User: What surface does the binder cover on this target, a bacterial protein with a metallo-beta-lactamase domain?

Target: MNVVPLHACNDGEGAVPLTGAGNWTWLIPGRVPTLIDAGVGLPRHLDALESALRGVRLANVLVTHGHSDHASGAAAVAVRMPEVRFLKMPWPERDHRWPVSWERIGDGDRIEAGEGALTAIHTPGHAPDHLCFWDARSRTLFGGDLLIDGSSVSIPATRGGDLGAYLASLERVLALDPVRVLPAHGRVIDRPAVLLRASIARRRERERQILELLAPGAIDLDAIVTRLYAGLRESLVPHARDTVLAHLLKLERERRAARDGEAWHIMEP

Starting binder: MMSKSELAKMILKEDKKVADILDKIELNGMDDDDDIDDAKAYIKENYGVEDADEVAYLAYDENKVKVNKKLDI

In silico complex, binder last:
Amino acid sequence: MNVVPLHACNDGEGAVPLTGAGNWTWLIPGRVPTLIDAGVGLPRHLDALESALRGVRLANVLVTHGHSDHASGAAAVAVRMPEVRFLKMPWPERDHRWPVSWERIGDGDRIEAGEGALTAIHTPGHAPDHLCFWDARSRTLFGGDLLIDGSSVSIPATRGGDLGAYLASLERVLALDPVRVLPAHGRVIDRPAVLLRASIARRRERERQILELLAPGAIDLDAIVTRLYAGLRESLVPHARDTVLAHLLKLERERRAARDGEAWHIMEP
Amino acid sequence: MMSKSELAKMILKEDKKVADILDKIELNGMDDDDDIDDAKAYIKENYGVEDADEVAYLAYDENKVKVNKKLDI
Repeated sequence: MNVVPLHACNDGEGAVPLTGAGNWTWLIPGRVPTLIDAGVGLPRHLDALESALRGVRLANVLVTHGHSDHASGAAAVAVRMPEVRFLKMPWPERDHRWPVSWERIGDGDRIEAGEGALTAIHTPGHAPDHLCFWDARSRTLFGGDLLIDGSSVSIPATRGGDLGAYLASLERVLALDPVRVLPAHGRVIDRPAVLLRASIARRRERERQILELLAPGAIDLDAIVTRLYAGLRESLVPHARDTVLAHLLKLERERRAARDGEAWHIMEP
Repeated sequence: MMSKSELAKMILKEDKKVADILDKIELNGMDDDDDIDDAKAYIKENYGVEDADEVAYLAYDENKVKVNKKLDI
């Protein structure tokens, strides 16, 4: 599959596509020119998009999920390209934030893109509306925020995140056996199975550590965070709390942990 | 002579106030109520860059990777 990487925050000079940190959008040129994710509306990104299109009209923008760094650029794209279609899975609590006419897509939908089609794959966990886009011919997956090479993906338990769903989504993608994942952040993932297995293992190990902290008796969320993240910057503590909470909520649904006021404890087998 | 990306990395490394502002923004995403506007204003005021918005978004992206590593999620 022919793909043109377009950095959402491209400065036009020191950017090294596919090798560094950053927020990527992916242009699939061809008969049905299609952009994966909308960026943040910066003029340099829109200029790079127009340049890469070489005078051909953009047909589709597919948005992986309703976070601002993926969806907020849609309005700016619509101003420059008023006939383009915007497609995402519905997230009713958030989609009104980005005032374009969203066409609904969901799990299993086929969308024409470039010289072929992509299959939408529902991969919730990071966000409830999260889609990956699968090209079976090249075995390339547009991964959104499912995976970041060299980093973990947040599961914001208080803002629609679900760790159990995330792990199931990783297993589903592992079963697809992609040869390449094009993420929204960071470098291209050339050995997806290695990263997928490592990501699953890391979450399971963190959960085992949380269960060990629950074993002696009831403990509150803040104490768990302090034990797991000693010396963490105060500004990062809310993110660490959400990470631990995602595990506790998963364990609660599995009837392996329970909450009594502020405290969490092991559930009887 | 410093690229915007190089400037963003330098600011993030050397200015704890920028890092603290950016840490408040939701990991792997921004809400409409994000502190990105605070980062833009701070960078414009304290570094005098013409493209403060672009420098702020580049610093946000760089900080996201760094934060994810520290959280070891």

Model: It covers a broad stretch of loops and neighbouring helices. The target offers arginines such as R159, R206 and R233, a polar patch around D69 and H185, and nonpolar side chains such as Y229, L232 and L236. The structures and binding effects described here, however plausible, are computed rather than measured.

User: The first trial changes the binder's D to I at position 72 and I to R at position 73. How would you describe the impact on binding?

Model: Strongly negative, the predictions say. In the binder's tail, D72 forms a salt bridge with the target's R206, and I73 rests against S152, S154, R203 and T243. The variant has no reliable pose. Removing an acid and adding a base beside arginines could cause repulsion, but neither edit is tested alone. The start remains the running best.

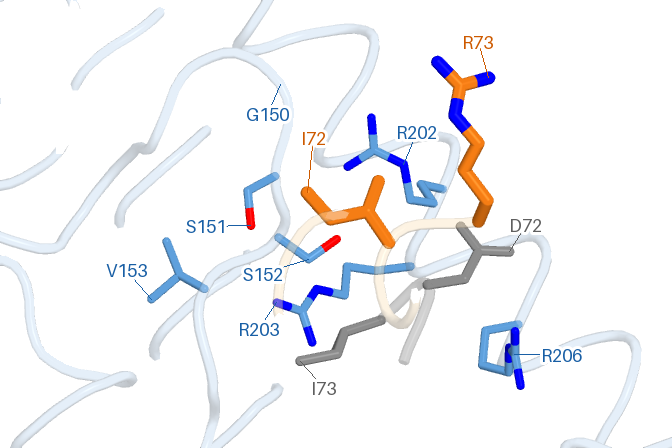
D to I at position 72 and I to R at position 73, overlaid on the earlier pose near R203 and R206, with old side chains gray, new ones orange and target residues blue. Throughout, dashed lines are the polar contacts of just the one model drawn; the text goes by what most predictions agree on, which may be fewer bonds.

User: Would a variant with D to Y at position 23 bind better or worse than the running best?

Model: Worse, by prediction, so it is dropped. D23, in the binder's second helix, pairs with the target's R233 and hydrogen-bonds to S235. With tyrosine, the binder cannot be placed confidently. A bulky neutral ring probably makes a poor substitute for that small acid.

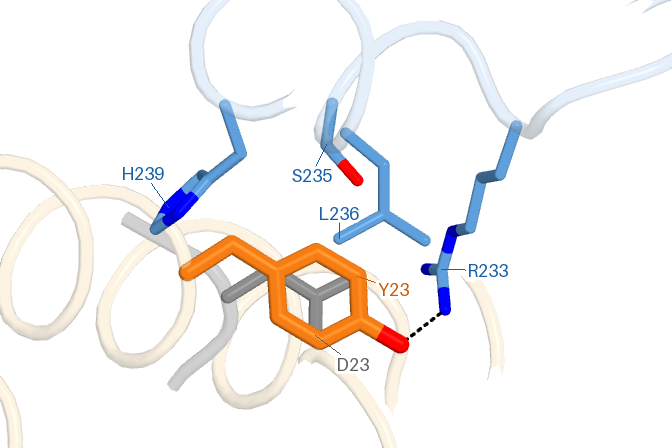
D to Y at position 23, near the target's R233, S235, L236 and H239.

User: Does the binder bind better with I to N at position 25?

Model: No, it is predicted to bind far worse, and the edit is discarded. The binder's I25 only grazes the target's H239, yet the variant has no dependable pose. Contacts don't explain this; perhaps isoleucine supports the shape of its own loop.

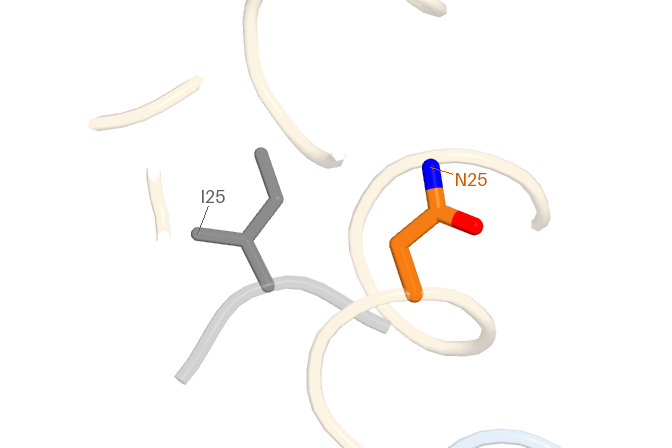
I to N at position 25, overlaid on the earlier pose, with no target residue close enough to draw.

User: What is the impact of I to T at position 25 with E to D at position 26?

Model: Strongly negative, as modelled, so neither stays. The binder's E26 forms a salt bridge with the target's R159, and no trustworthy pose emerges after the edits. Aspartate has less reach, but another polar replacement for I25 could be enough to account for the loss.

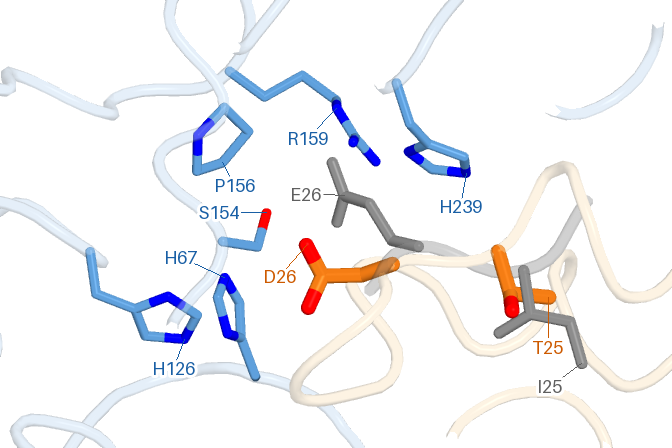
I to T at position 25 and E to D at position 26, near the target's P156, R159 and H239.

User: Would the variant with E to Q at position 26 bind the target better or worse than the running best?

Model: Neither; predicted binding is about the same, and the running best stands. Glutamine gives up the salt bridge to the target's R159 and lies against H239, while the binder's D20 gains a hydrogen bond to S235. The charge seems dispensable here, perhaps because other contacts compensate.

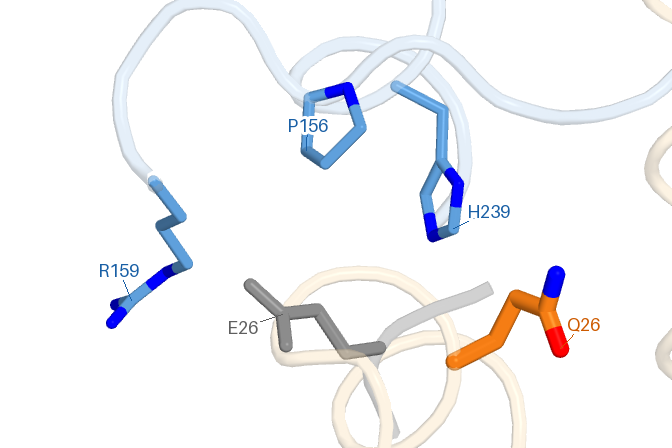
E to Q at position 26, among the target's P156, R159 and H239.

User: Does binding improve with K to F at position 9 and V to W at position 65?

Model: Yes, it is expected to, and the pair becomes the running best. In the binder's first helix, K9 has no steady contact, whereas F9 meets the target's P17. In the fourth, V65 hardly reaches the target, but W65 spreads over T19, G20, I148, G150, S151 and G186, and its backbone hydrogen-bonds to S151. Glycine-rich loops leave room for a broad ring, which may explain the gain, though F9 could share the credit.

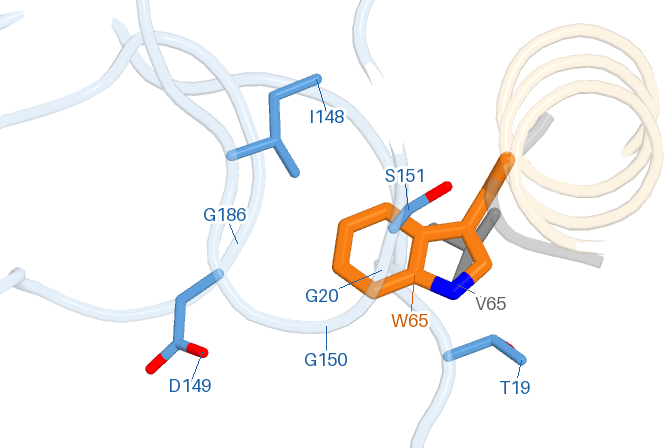
V to W at position 65, against the target's T19, G20, I148, G150, S151 and G186.

User: How would you describe the impact of L to Y at position 27 with D to Q at position 61?

Model: Positive, according to the predictions, and both carry forward. The binder's Y27 lies on the target's P238 and H239, as leucine does. Q61 keeps aspartate's hydrogen bond to H185, loses one to the G22 backbone and adds one to D69. An amide can donate a hydrogen bond to that acid, which aspartate would tend to repel, but the two edits' contributions can't be separated.

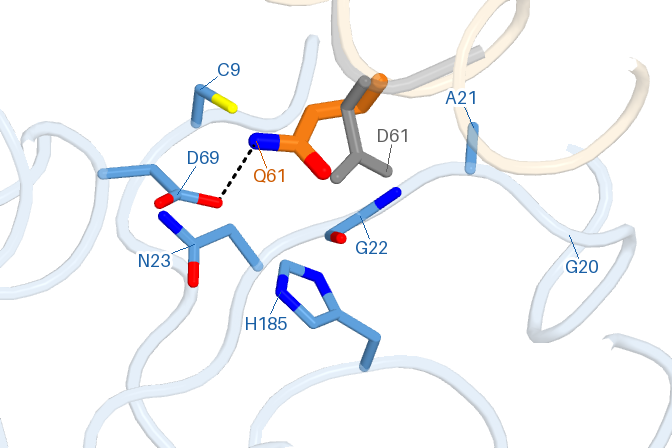
D to Q at position 61, near the target's G22, N23, D69 and H185.

User: Would a variant with K to T at position 64 bind better or worse than the running best?

Model: Worse, as computed, so lysine stays. The binder's K64 forms salt bridges with the target's D69 and D145 and hydrogen-bonds to H185. Threonine makes no lasting contact, presumably being too short and lacking the positive charge this acidic spot favors.

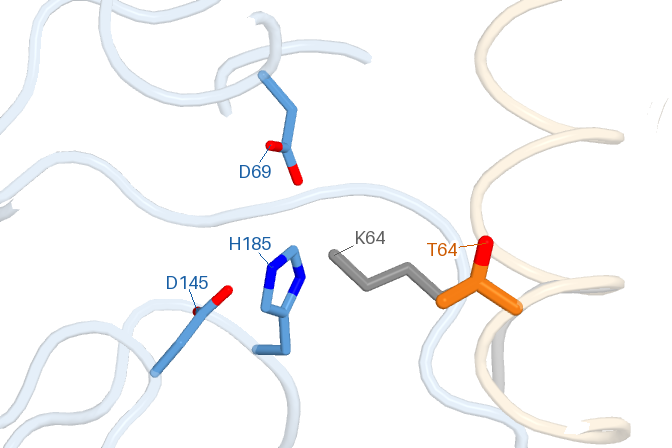
K to T at position 64, facing the target's D69, D145 and H185.

User: Does the binder do better with E to R at position 62 and I to F at position 73?

Model: No, predicted binding is far worse, and both are dropped. Binder position 62 has little contact with either side chain. I73 sits on the target's S154 and T243, with a backbone hydrogen bond to R203, whereas F73 only brushes S152, R202 and R206. The ring may not fit, though the charge reversal could also matter.

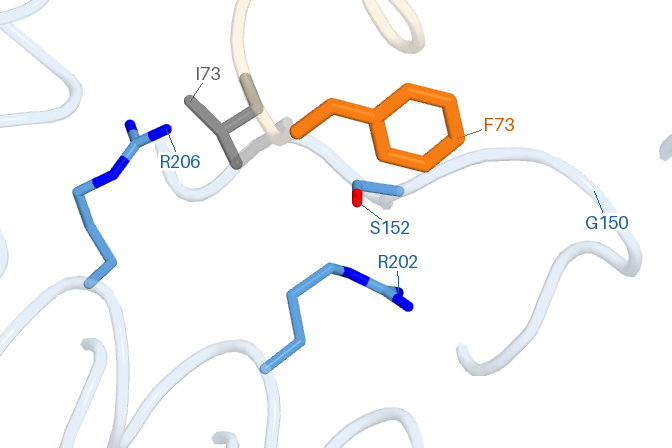
I to F at position 73, with the old binder overlaid on the new pose near the target's S152, R202 and R206.

User: What impact does M to R at position 30 have?

Model: A positive one in the predictions, making this the running best. The backbone of the binder's M30 hydrogen-bonds to the target's S68, while R30 merely skims R159. The binder's K24 gains contact with S235, but other contacts disappear, so the gain has no clear explanation.

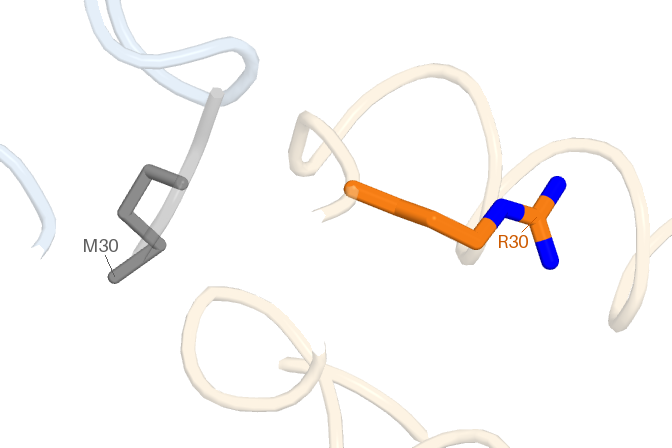
M to R at position 30, with the old binder overlaid on the new pose and no target residue close enough to draw.

User: Would a variant with D to N at position 20 and L to A at position 71 bind better or worse?

Model: Far worse, by prediction, so neither is kept. The binder's D20 hydrogen-bonds to the target's S235, and L71 nestles among Y229, L232, H239 and A240. The variant yields no convincing pose. Alanine would plausibly leave that largely nonpolar patch unfilled, but the edit at position 20 may contribute.

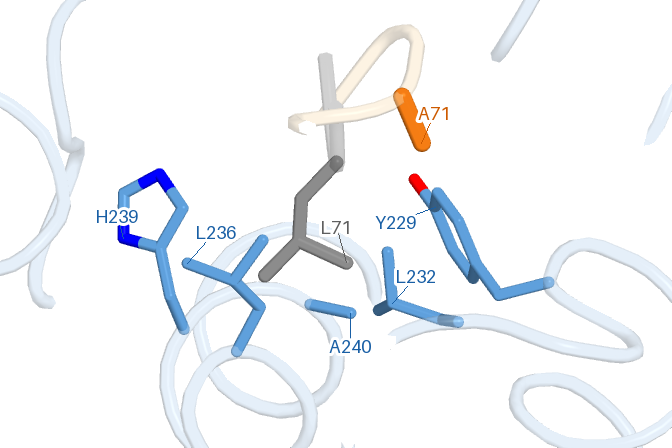
L to A at position 71, near the target's Y229, L232, H239 and A240.

User: Does the binder bind better with D to N at position 72?

Model: Yes, modelled binding improves, and this becomes the running best. By now the binder's D72 only grazes the target's S152 and R202, and N72 adds just a faint touch on R206. The acid seems unnecessary in this design, but the contacts don't show why the amide is preferred.

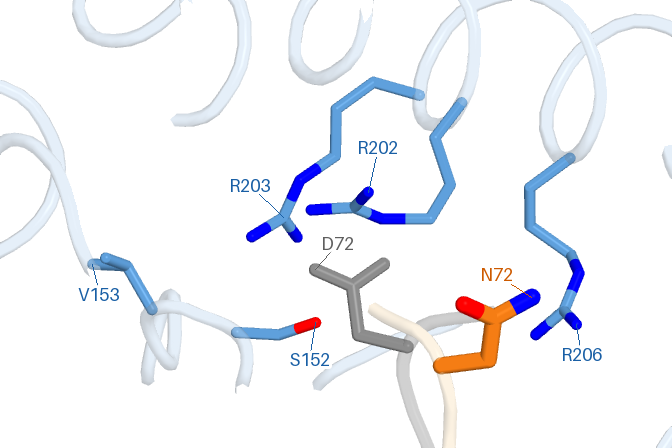
D to N at position 72, near the target's S152, R202 and R206.

User: How would you describe the impact of G to E at position 29?

Model: Negative, the predictions suggest, so glycine stays. The backbone of the binder's G29 hydrogen-bonds to the target's R159, which E29 scarcely reaches. The binder's N28 picks up such a bond, but E26 loses a salt bridge to R94, and D31 loses those to R94 and R159. Glycine may permit a loop shape that positions these acids.

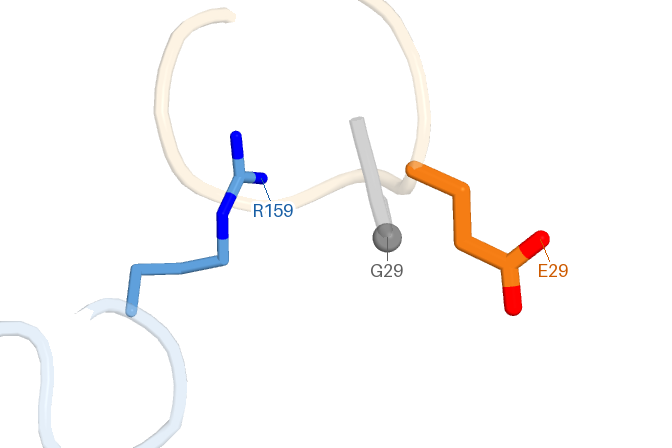
G to E at position 29, beside the target's R159.

User: Would a variant with I to G at position 73 bind better or worse than the running best?

Model: Worse, as predicted, and it is dropped. The binder's I73 lies on the target's S154 and T243, with backbone hydrogen bonds to S152 and R203. Glycine keeps only glancing contact with S152 and R202, suggesting that the side chain holds the tail in place.

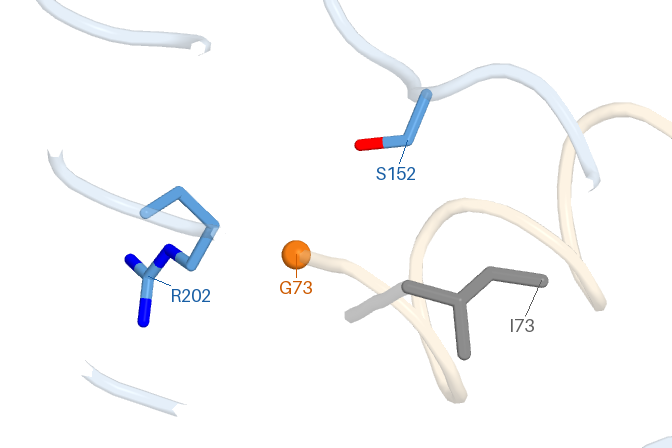
I to G at position 73, with the old binder overlaid on the new pose near the target's S152 and R202.

User: Which design is best overall?

Model: The one carrying F9, Y27, R30, Q61, W65 and N72. It is predicted to bind far better than the start, with a confidently modelled interface.

Final binder: MMSKSELAFMILKEDKKVADILDKIEYNGRDDDDDIDDAKAYIKENYGVEDADEVAYLAYQENKWKVNKKLNI

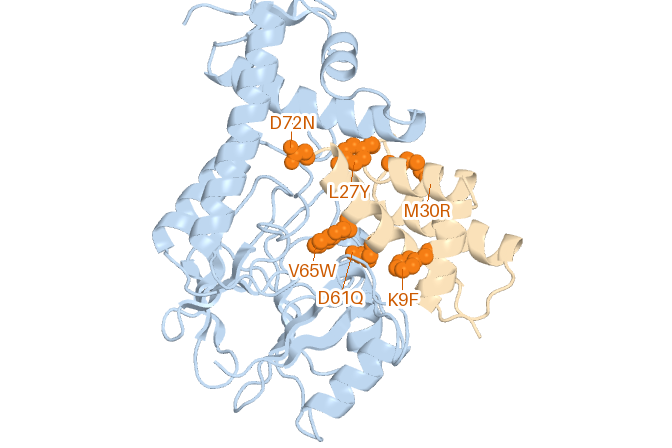
The whole final complex, with the target pale blue, the binder pale orange and side chains that differ from the start as orange spheres.

User: What does this target want from a binder?

Model: The predictions favor an acid at binder position 23 for the target's R233, lysine at 64 for D69, and isoleucine at 73 against S154 and T243. They also favor isoleucine at 25 and glycine at 29, in a loop leading to acids at 31 to 34 that face the target's R94 and R97.

With less certainty, because the edits come in pairs, they favor a broad aromatic at binder position 65 over the glycine-rich loops, glutamine at 61 for D69 and H185, tyrosine at 27 on P238 and H239, and leucine at 71 on Y229 and L232. Arginine at 30 and asparagine at 72 help for unclear reasons.

They argue against polar replacements at binder position 25, a bulky ring at 23, a short neutral residue at 64, and replacing I73. Nor do the target's arginines call for acids everywhere: position 26 tolerates an amide, 72 prefers one, and glutamate at 29 weakens predicted binding.